# A nanobody against bacterial L-rhamnose mutarotase

The nanobody covers a surface of bacterial L-rhamnose mutarotase made up of a helical face, a neighbouring hydrophobic patch, and a loop bearing glutamate and tryptophan. All structures and binding outcomes here are computed predictions, not measurements.

Target sequence: MQKFGQVIRLKPEHYDEYVKAHAEVWPEVLAQIKASHIQNYSIFHHDGLLFAYFEYVGHDFEGDMAAMAADPITQKWWAWMKPMQQPLPEAGEAWWQNMEQVFELN

Starting nanobody: EVQLVESGGGLVQPGGSLRLSCAASGRTFSLFLMGWFRQAPGKGRELVASIIPKNGKAYYPDSVEGRFTISRDNAKRMVYLQMNSLRAEDTAVYYCAAARDVGIPIYFHYWGQGTQVTVSS

Predicted structure:
Amino acid sequence: MQKFGQVIRLKPEHYDEYVKAHAEVWPEVLAQIKASHIQNYSIFHHDGLLFAYFEYVGHDFEGDMAAMAADPITQKWWAWMKPMQQPLPEAGEAWWQNMEQVFELN
Amino acid sequence: EVQLVESGGGLVQPGGSLRLSCAASGRTFSLFLMGWFRQAPGKGRELVASIIPKNGKAYYPDSVEGRFTISRDNAKRMVYLQMNSLRAEDTAVYYCAAARDVGIPIYFHYWGQGTQVTVSS
Repeated sequence: MQKFGQVIRLKPEHYDEYVKAHAEVWPEVLAQIKASHIQNYSIFHHDGLLFAYFEYVGHDFEGDMAAMAADPITQKWWAWMKPMQQPLPEAGEAWWQNMEQVFELN
Repeated sequence: EVQLVESGGGLVQPGGSLRLSCAASGRTFSLFLMGWFRQAPGKGRELVASIIPKNGKAYYPDSVEGRFTISRDNAKRMVYLQMNSLRAEDTAVYYCAAARDVGIPIYFHYWGQGTQVTVSS
């Protein structure tokens, strides 16, 4: 099992839209996330930042993420979400910035 | 930094075939997830094929599965899209794209200029 912590900026004018959308995430998007072996996926907001946590329990992360990217409904969801977000400068070639895990209690 | 140049587009009849090529320049081509997108007029870009660098496995949406095949040649720094059994709805500009980081979402940071594919009787 791999644990991921990620951060990205949410544009302030999109806060209400983003929160409303995530209260009613499309069923097909949820199904694809589960099919890609993602669990315990949460997104938190504070002071213009979105913090994501999820766990990956599959065997081929690169392959599962590629399968997710090929899903047409997931592509439409991302096309809606990305304009509301702003990658941090240090994210480089990634959309969300991966954070270092500094503590774990099993 | 990566630069991508597509070629091989053109006019083809329904049921026909085309092979698109994407020449990559720059460092570390073998580490990139490569993809083909298409964009019909007035529509958003759609990922129609991707190939992961780790083991070369390919992924497709249902709309093109069985008809399109992505491949890569790391020594030549080339990516190909073989398109068979073409239909009118496959008419679009096709783009080669590259992602270094794999995550949620996958971020295709590098893009070619596109090549036109027209399927018309």

Numbering is sequential along each chain and follows no antibody scheme. Substitutions are always in the binder, and each trial modifies the current lead, the best design so far.

1. Lys54 to Tyr and Tyr59 to Met in CDR2 accompany Ile106 to Leu in CDR3. Originally, Lys54's backbone hydrogen-bonds to target Glu62, Tyr59 covers target Gly63, Ala66 and Ala67, and Ile106 touches target Met65 and Ala69. With these substitutions, the predicted hold loosens greatly. No reliable pose emerges, so contacts cannot explain the loss.

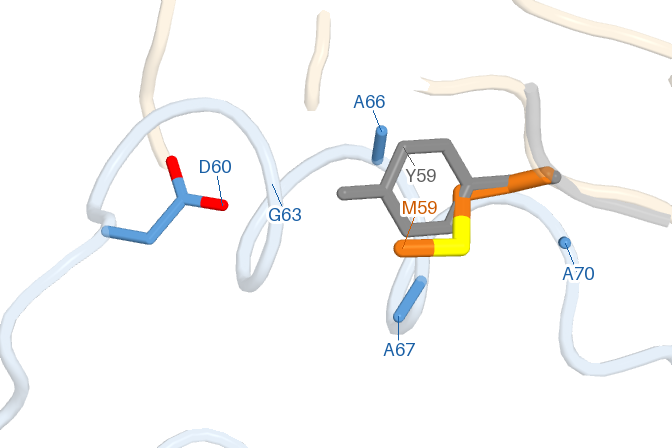
Tyr59 to Met near target Gly63, Ala66 and Ala67, with the old side chain gray, the new orange and target residues blue. Here and below, any dashes link polar atoms that lie close in one sampled model; some don't hold up in repeat predictions, and the text doesn't count them.

2. Tyr59 to His and Ile106 to Val alter two of the same contacts with the target helix. The predicted verdict is strongly destabilizing for binding. Both residues keep their partners, and His59 adds a hydrogen bond to the backbone of target Gly63. The smaller side chains may fill the space less well.

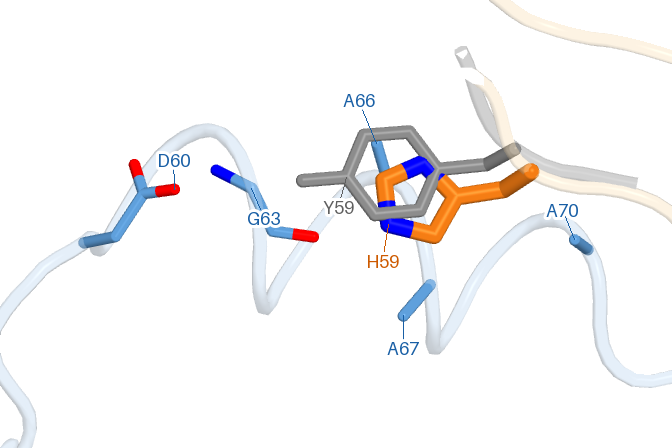
Tyr59 to His beside target Gly63, Ala66 and Ala67.

3. Ser50 to Phe enlarges a CDR2 residue that grazes target Ala66, while Ile106 to Val shortens the one against target Met65 and Ala69. Modelled binding drops sharply. Phe50 meets Ala66, but Val106 loses Met65, and binder framework residues Leu47 and Pro61 lose contacts. Crowding by the ring or poorer filling by valine could be responsible.

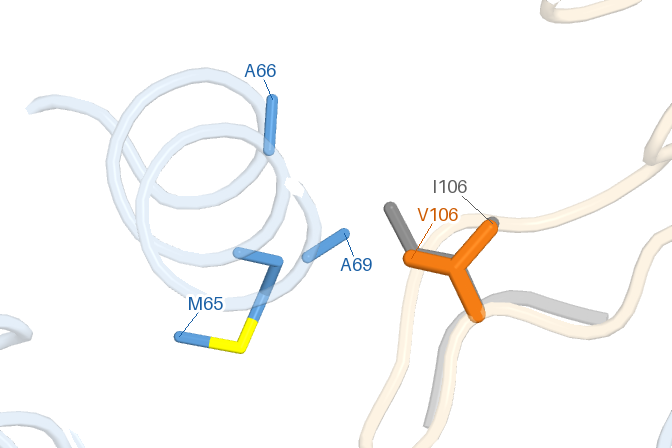
Ile106 to Val beside target Met65, Ala66 and Ala69.

4. CDR3 receives Val102 to Ile, Gly103 to Glu and Tyr107 to Asn. Val102 touches target Glu62 and Met65, Gly103 skims target Phe61 and Met65, and Tyr107 lies along target Glu93, Ala94 and Trp95. Against the current lead, the predicted hold is looser. Ile102 adds Phe61, and Glu103 and Asn107 hydrogen-bond to the target loop's backbone, but binder Pro53 and Pro61 lose contacts. No single cause is isolated.

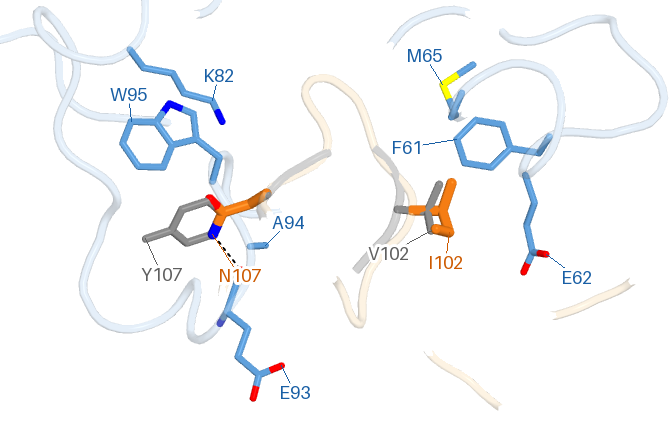
Tyr107 to Asn and Val102 to Ile, with target Phe61, Met65, Glu93 and Trp95.

5. Val102 to Pro alone replaces the side chain against target Glu62 and Met65. With it, the computed hold loosens greatly. Pro102 keeps both partners and adds target Phe61, while binder Asp101 leaves target Ala94. Proline's restricted backbone may suit this version of the loop poorly.

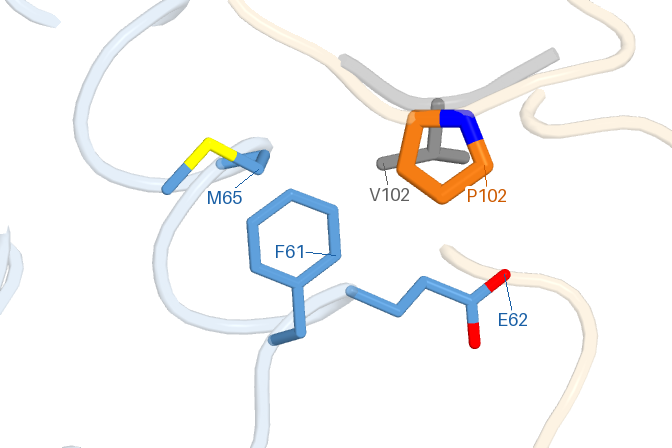
Val102 to Pro beside target Phe61, Glu62 and Met65.

6. Arg100 to Thr and Tyr107 to Asn change two CDR3 residues resting against target Glu93. The pair is predicted to stabilize binding and becomes the current lead. Thr100 hydrogen-bonds to Glu93, Asn107 bonds to its backbone, and binder Arg27 gains a salt bridge to it. Compact polar groups probably suit this acidic site, though Asn107 also appears in the unsuccessful trial 4.

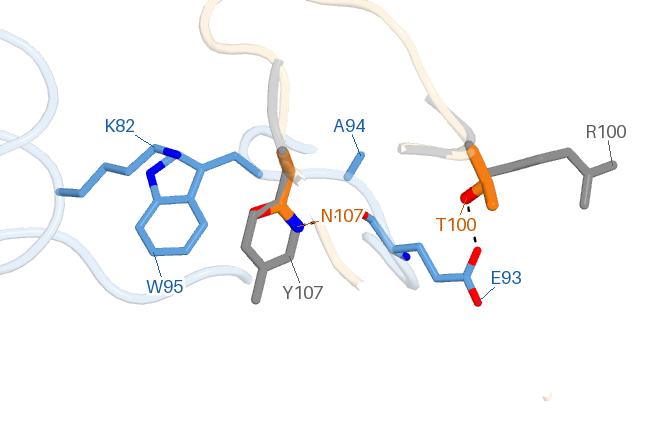
Tyr107 to Asn and Arg100 to Thr near target Glu93, Ala94 and Trp95.

7. Arg27 to Lys and Leu33 to Val in CDR1 join Asp101 to Phe. Arg27 pairs with target Glu93, Leu33 brushes target Ala66, and Asp101 touches target Ala94. Binding drops in the model. Lys27 loses the salt bridge, Val33 meets target Ala66 and Ala70, and Phe101 lies against target Phe61, Glu62 and Met65. The pose shifts, perhaps to accommodate the ring.

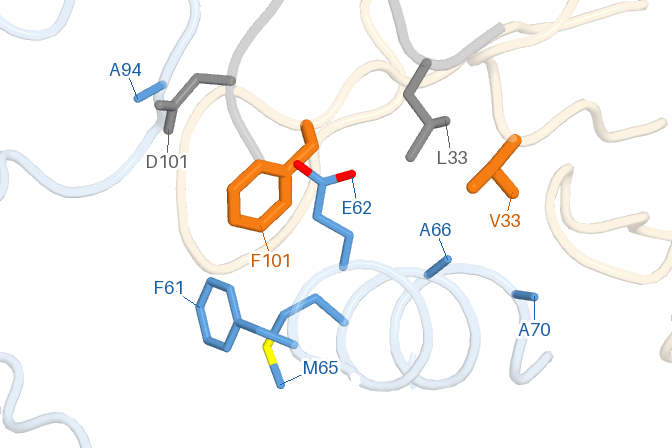
Asp101 to Phe and Leu33 to Val, with target Phe61, Ala66, Ala70 and Ala94.

8. Arg27 to Asn and Tyr110 to Arg replace two partners of target Glu93, while Ile104 to Phe enlarges the residue among target Ile38, Phe54, Met65 and Met68. The predicted hold is about as firm as that of the current lead, which stays. Phe104 also reaches target Gln6, Ile33 and Tyr41, and Arg110 forms a salt bridge to Glu93 as Asn27 disengages. Gains and losses may cancel.

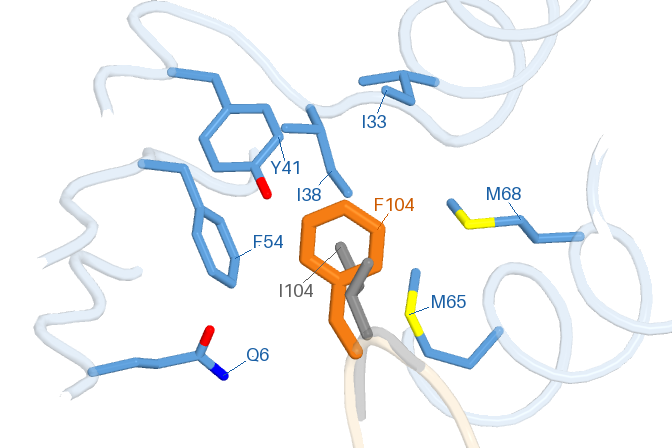
Ile104 to Phe among target Ile38, Tyr41, Phe54 and Met68.

9. Thr100 to Tyr and Asp101 to Tyr put rings at positions touching target Glu93 and Ala94. With them, the modelled hold loosens. Tyr100 still hydrogen-bonds to Glu93, but Tyr101 moves to target Phe61, the pose shifts, and binder Arg27 loses its salt bridge. As in trial 7, an aromatic residue at 101 may displace the binder.

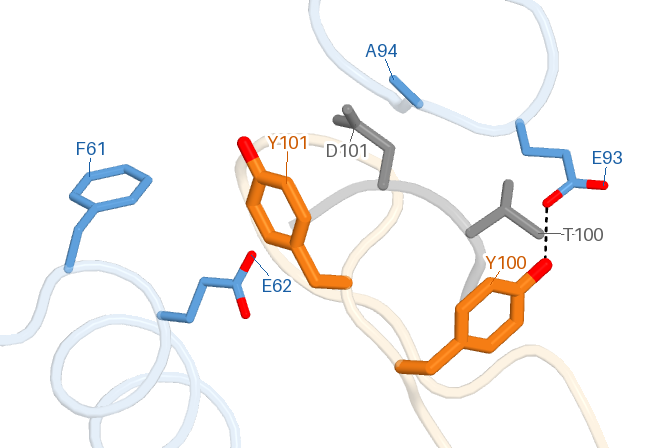
Asp101 to Tyr and Thr100 to Tyr near target Phe61, Glu93 and Ala94.

10. His109 to Tyr changes a single CDR3 residue lying against target Glu93. The computed verdict is stabilizing for binding, and Tyr109 is carried forward. It keeps that contact, while binder Val102 gains target Phe61 and binder Ile106 loses target Ala69. The larger ring may cover the glutamate better or subtly reseat the loop.

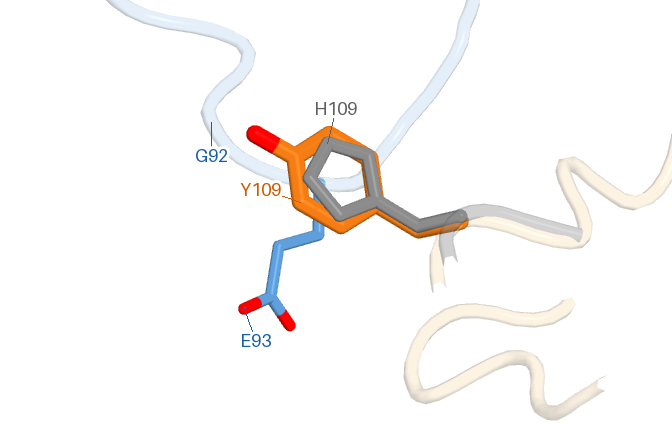
His109 to Tyr beside target Gly92 and Glu93.

11. Asp101 to Glu, Ile104 to Pro and Pro105 to Glu remodel CDR3. Asp101 touches target Ala94, Ile104 occupies the hydrophobic patch, and Pro105 meets target Trp78, Lys82 and Trp95. Predicted binding falls steeply. Glu101 hydrogen-bonds to target Asn98, Pro104's backbone to target Trp78, and Glu105 to target His22, Tyr41 and Gln85. These bonds may not repay the cost of burying a charge in this arrangement.

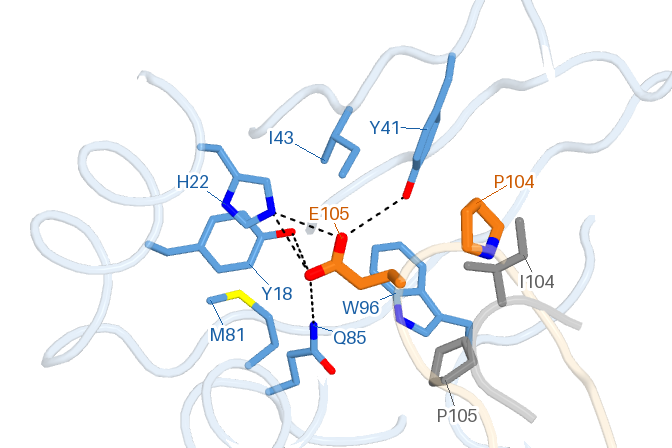
Ile104 to Pro and Pro105 to Glu, with target His22, Tyr41, Gln85 and Trp96.

12. Ala58 to Gly, Gly103 to Ser and Pro105 to Glu come together. Ala58 has no lasting target contact, Gly103 has only glancing ones, and Pro105 meets target Trp78, Lys82 and Trp95. The predicted hold is firmer, and all three enter the current lead. Gly58 stays uninvolved, Ser103 hydrogen-bonds to target Gln6, and Glu105 keeps proline's partners while bonding to target Trp96. Binder Ile106 gains a backbone bond to Lys82. Staying near that lysine may suit glutamate better than its placement in trial 11.

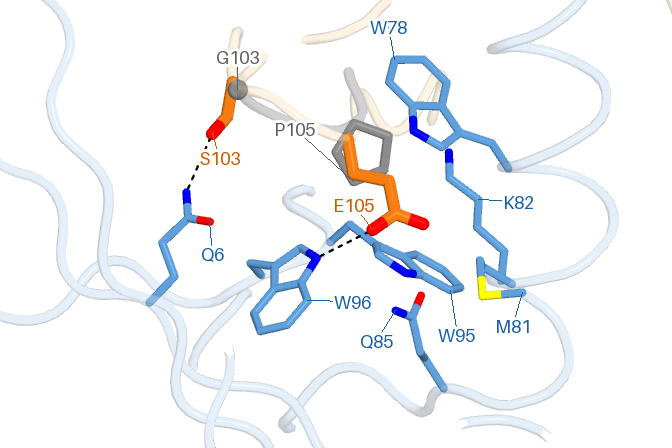
Pro105 to Glu and Gly103 to Ser near target Gln6, Trp78, Lys82 and Trp96.

13. Arg27 to Tyr and Asn107 to Lys replace the residues that form a salt bridge with target Glu93 and a hydrogen bond to its backbone. With this pair, the expected hold loosens. Tyr27 makes no stable contact, and Lys107 keeps only target Trp95. Losing both polar links probably explains the decline.

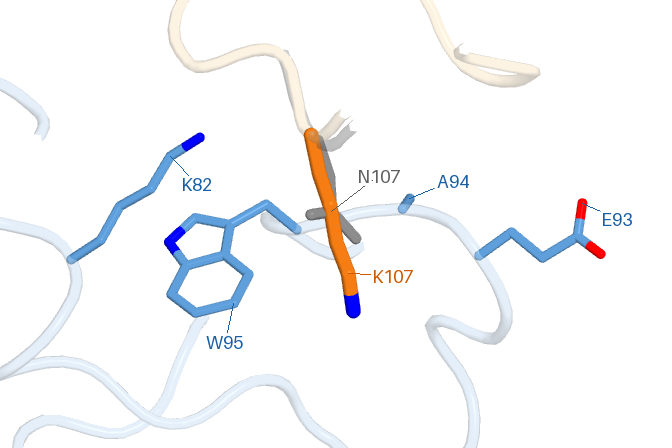
Asn107 to Lys near target Lys82, Glu93 and Trp95.

14. Tyr59 to Ser and Asp101 to Ser shrink the residues lying on the target helix and on target Ala94, respectively. The change is predicted to destabilize binding. Both serines only graze the target, suggesting that they are too short to maintain the packing.

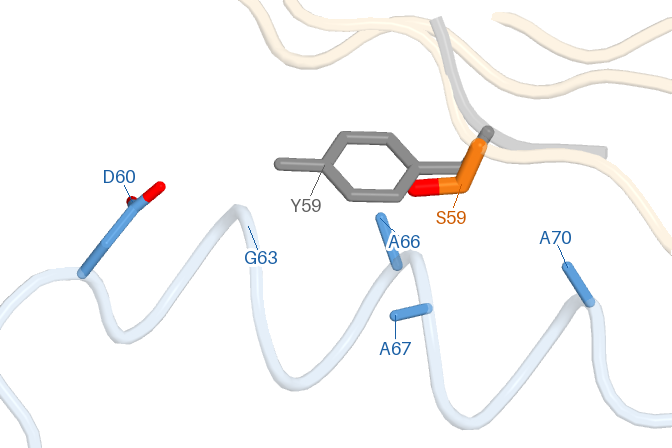
Tyr59 to Ser beside target Ala66, Ala67 and Ala70.

15. Ile106 to Ala and Tyr109 to Ser trim side chains touching target Met65 and Glu93, respectively. Computed binding drops sharply. Ala106 retains only its backbone bond to target Lys82, and Ser109 disengages. Binder Arg27, Ser103 and Ile104 each lose a contact too, so the removed bulk may support the wider interface.

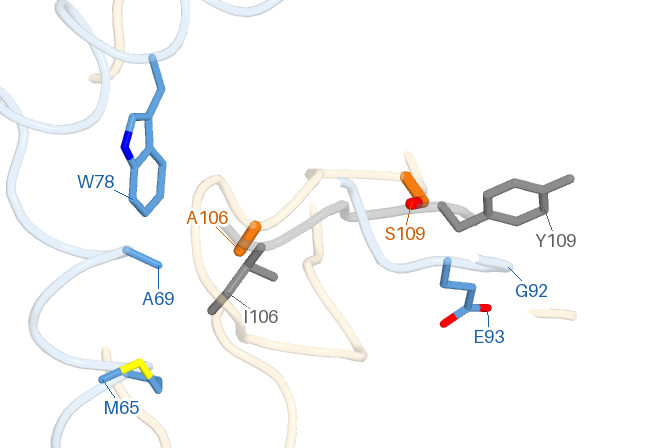
Ile106 to Ala and Tyr109 to Ser, with target Met65, Trp78 and Glu93.

16. Asn107 to Gln, Tyr109 to Leu and Tyr110 to Glu change three partners of target Glu93. Judged against the current lead, the modelled hold is far looser. Leu109 still touches Glu93, but the hydrogen bonds from 107 and 110 vanish. Glu110 is probably repelled by the like charge, and glutamine may be too long to replace asparagine.

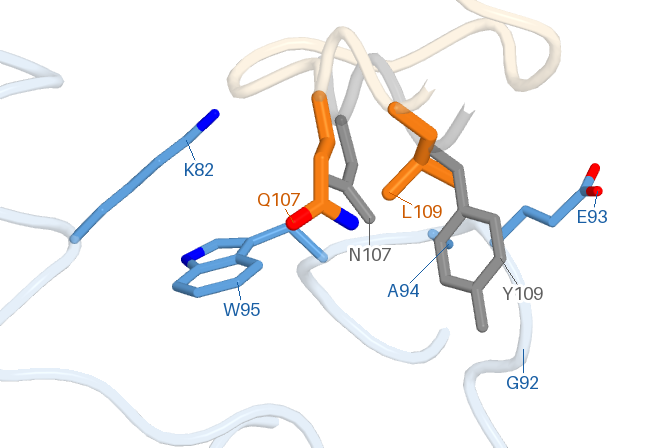
Asn107 to Gln and Tyr109 to Leu near target Glu93, Ala94 and Trp95.

17. Ser103 to Asn, Ile104 to Ala and Asn107 to Thr alter the contacts with target Gln6, the hydrophobic patch and the target's Glu93 loop, respectively. With all three, the predicted hold loosens greatly. The binder cannot be placed with confidence, so lost hydrophobic packing is only a possible explanation.

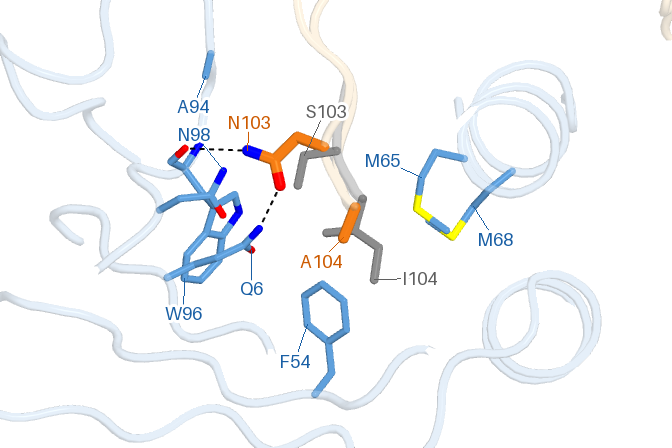
Ile104 to Ala and Ser103 to Asn, with target Gln6, Phe54 and Met68.

18. Asp101 to Gly alone removes the side chain against target Ala94. The modelled verdict is strongly destabilizing for binding. Gly101 has no lasting contact, and binder Asn107 also loses Ala94. A side chain here probably helps to steady the loop, which glycine would leave more flexible.

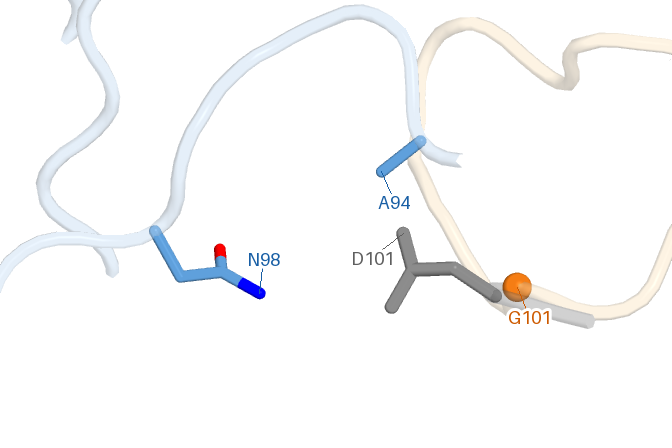
Asp101 to Gly near target Ala94 and Asn98.

19. Asp101 to Glu, Val102 to Pro and Ile104 to Pro are combined. Asp101 touches target Ala94, Val102 meets target Glu62 and Met65, and Ile104 sits among target Ile38, Tyr41, Phe54 and Met68. Predicted binding rises, and this becomes the current lead. Glu101 keeps Ala94, Pro102 adds target Phe61, and Pro104's backbone bonds to target Trp78. Binder Glu105 gains a salt bridge to target Lys82, although binder Ser103 loses its hydrogen bond. These substitutions appear in the much poorer variants of trials 5 and 11, so their value seems to depend on the surrounding loop.

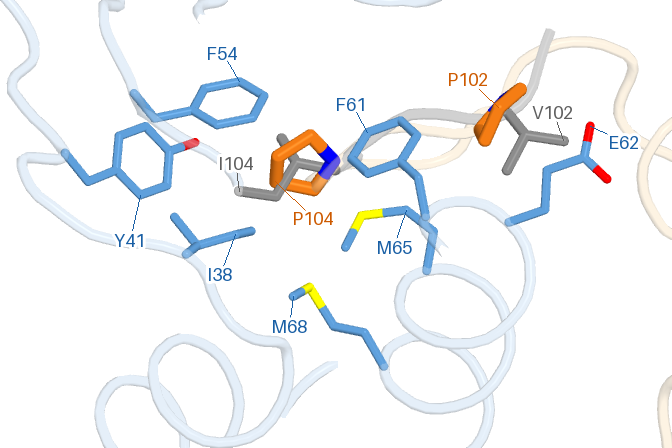
Ile104 to Pro and Val102 to Pro among target Ile38, Tyr41, Phe54, Phe61 and Met65.

The design from trial 19 is the best overall, with a confidently modelled interface and far better predicted binding than the start. It carries Ala58 to Gly, Arg100 to Thr, Asp101 to Glu, Val102 to Pro, Gly103 to Ser, Ile104 to Pro, Pro105 to Glu, Tyr107 to Asn and His109 to Tyr.

Final nanobody: EVQLVESGGGLVQPGGSLRLSCAASGRTFSLFLMGWFRQAPGKGRELVASIIPKNGKGYYPDSVEGRFTISRDNAKRMVYLQMNSLRAEDTAVYYCAAATEPSPEINFYYWGQGTQVTVSS

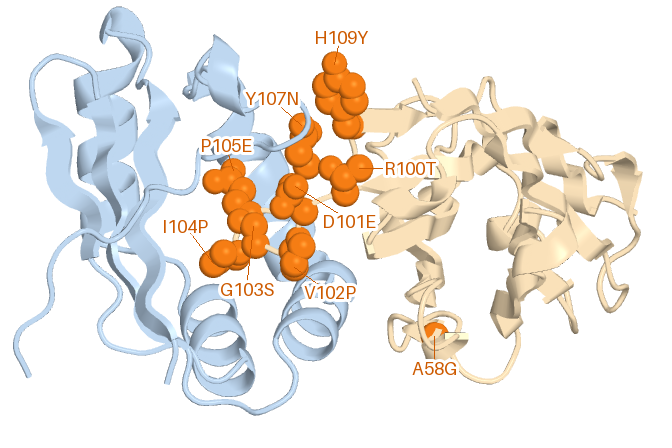
The final complex, with the target pale blue, the binder pale orange and side chains that differ from the start as orange spheres.

The predictions favor a binder whose CDR3 carries most of the interface. Around target Glu93, they favor compact hydrogen-bonding residues at binder positions 100 and 107, with tyrosines at 109 and 110. Of the retained substitutions, only Tyr109 shows a benefit in isolation. The target's helix and hydrophobic patch suit nonpolar residues at binder 102, 104 and 106, with binder Tyr59 covering the helix's small side chains. Binder 101 does best as an acidic residue reaching target Ala94, and glutamate suits 105 when it sits beside target Lys82.

The predictions disfavor glycine at binder 101, along with combinations that put rings there, shrink 59 or 106, strip polar partners from target Glu93, or confront it with another acid. Prolines at binder 102 and 104 are favored only together, in the remodelled loop, so neighbouring substitutions are best judged as a set, and extra contacts alone are no assurance of better predicted binding.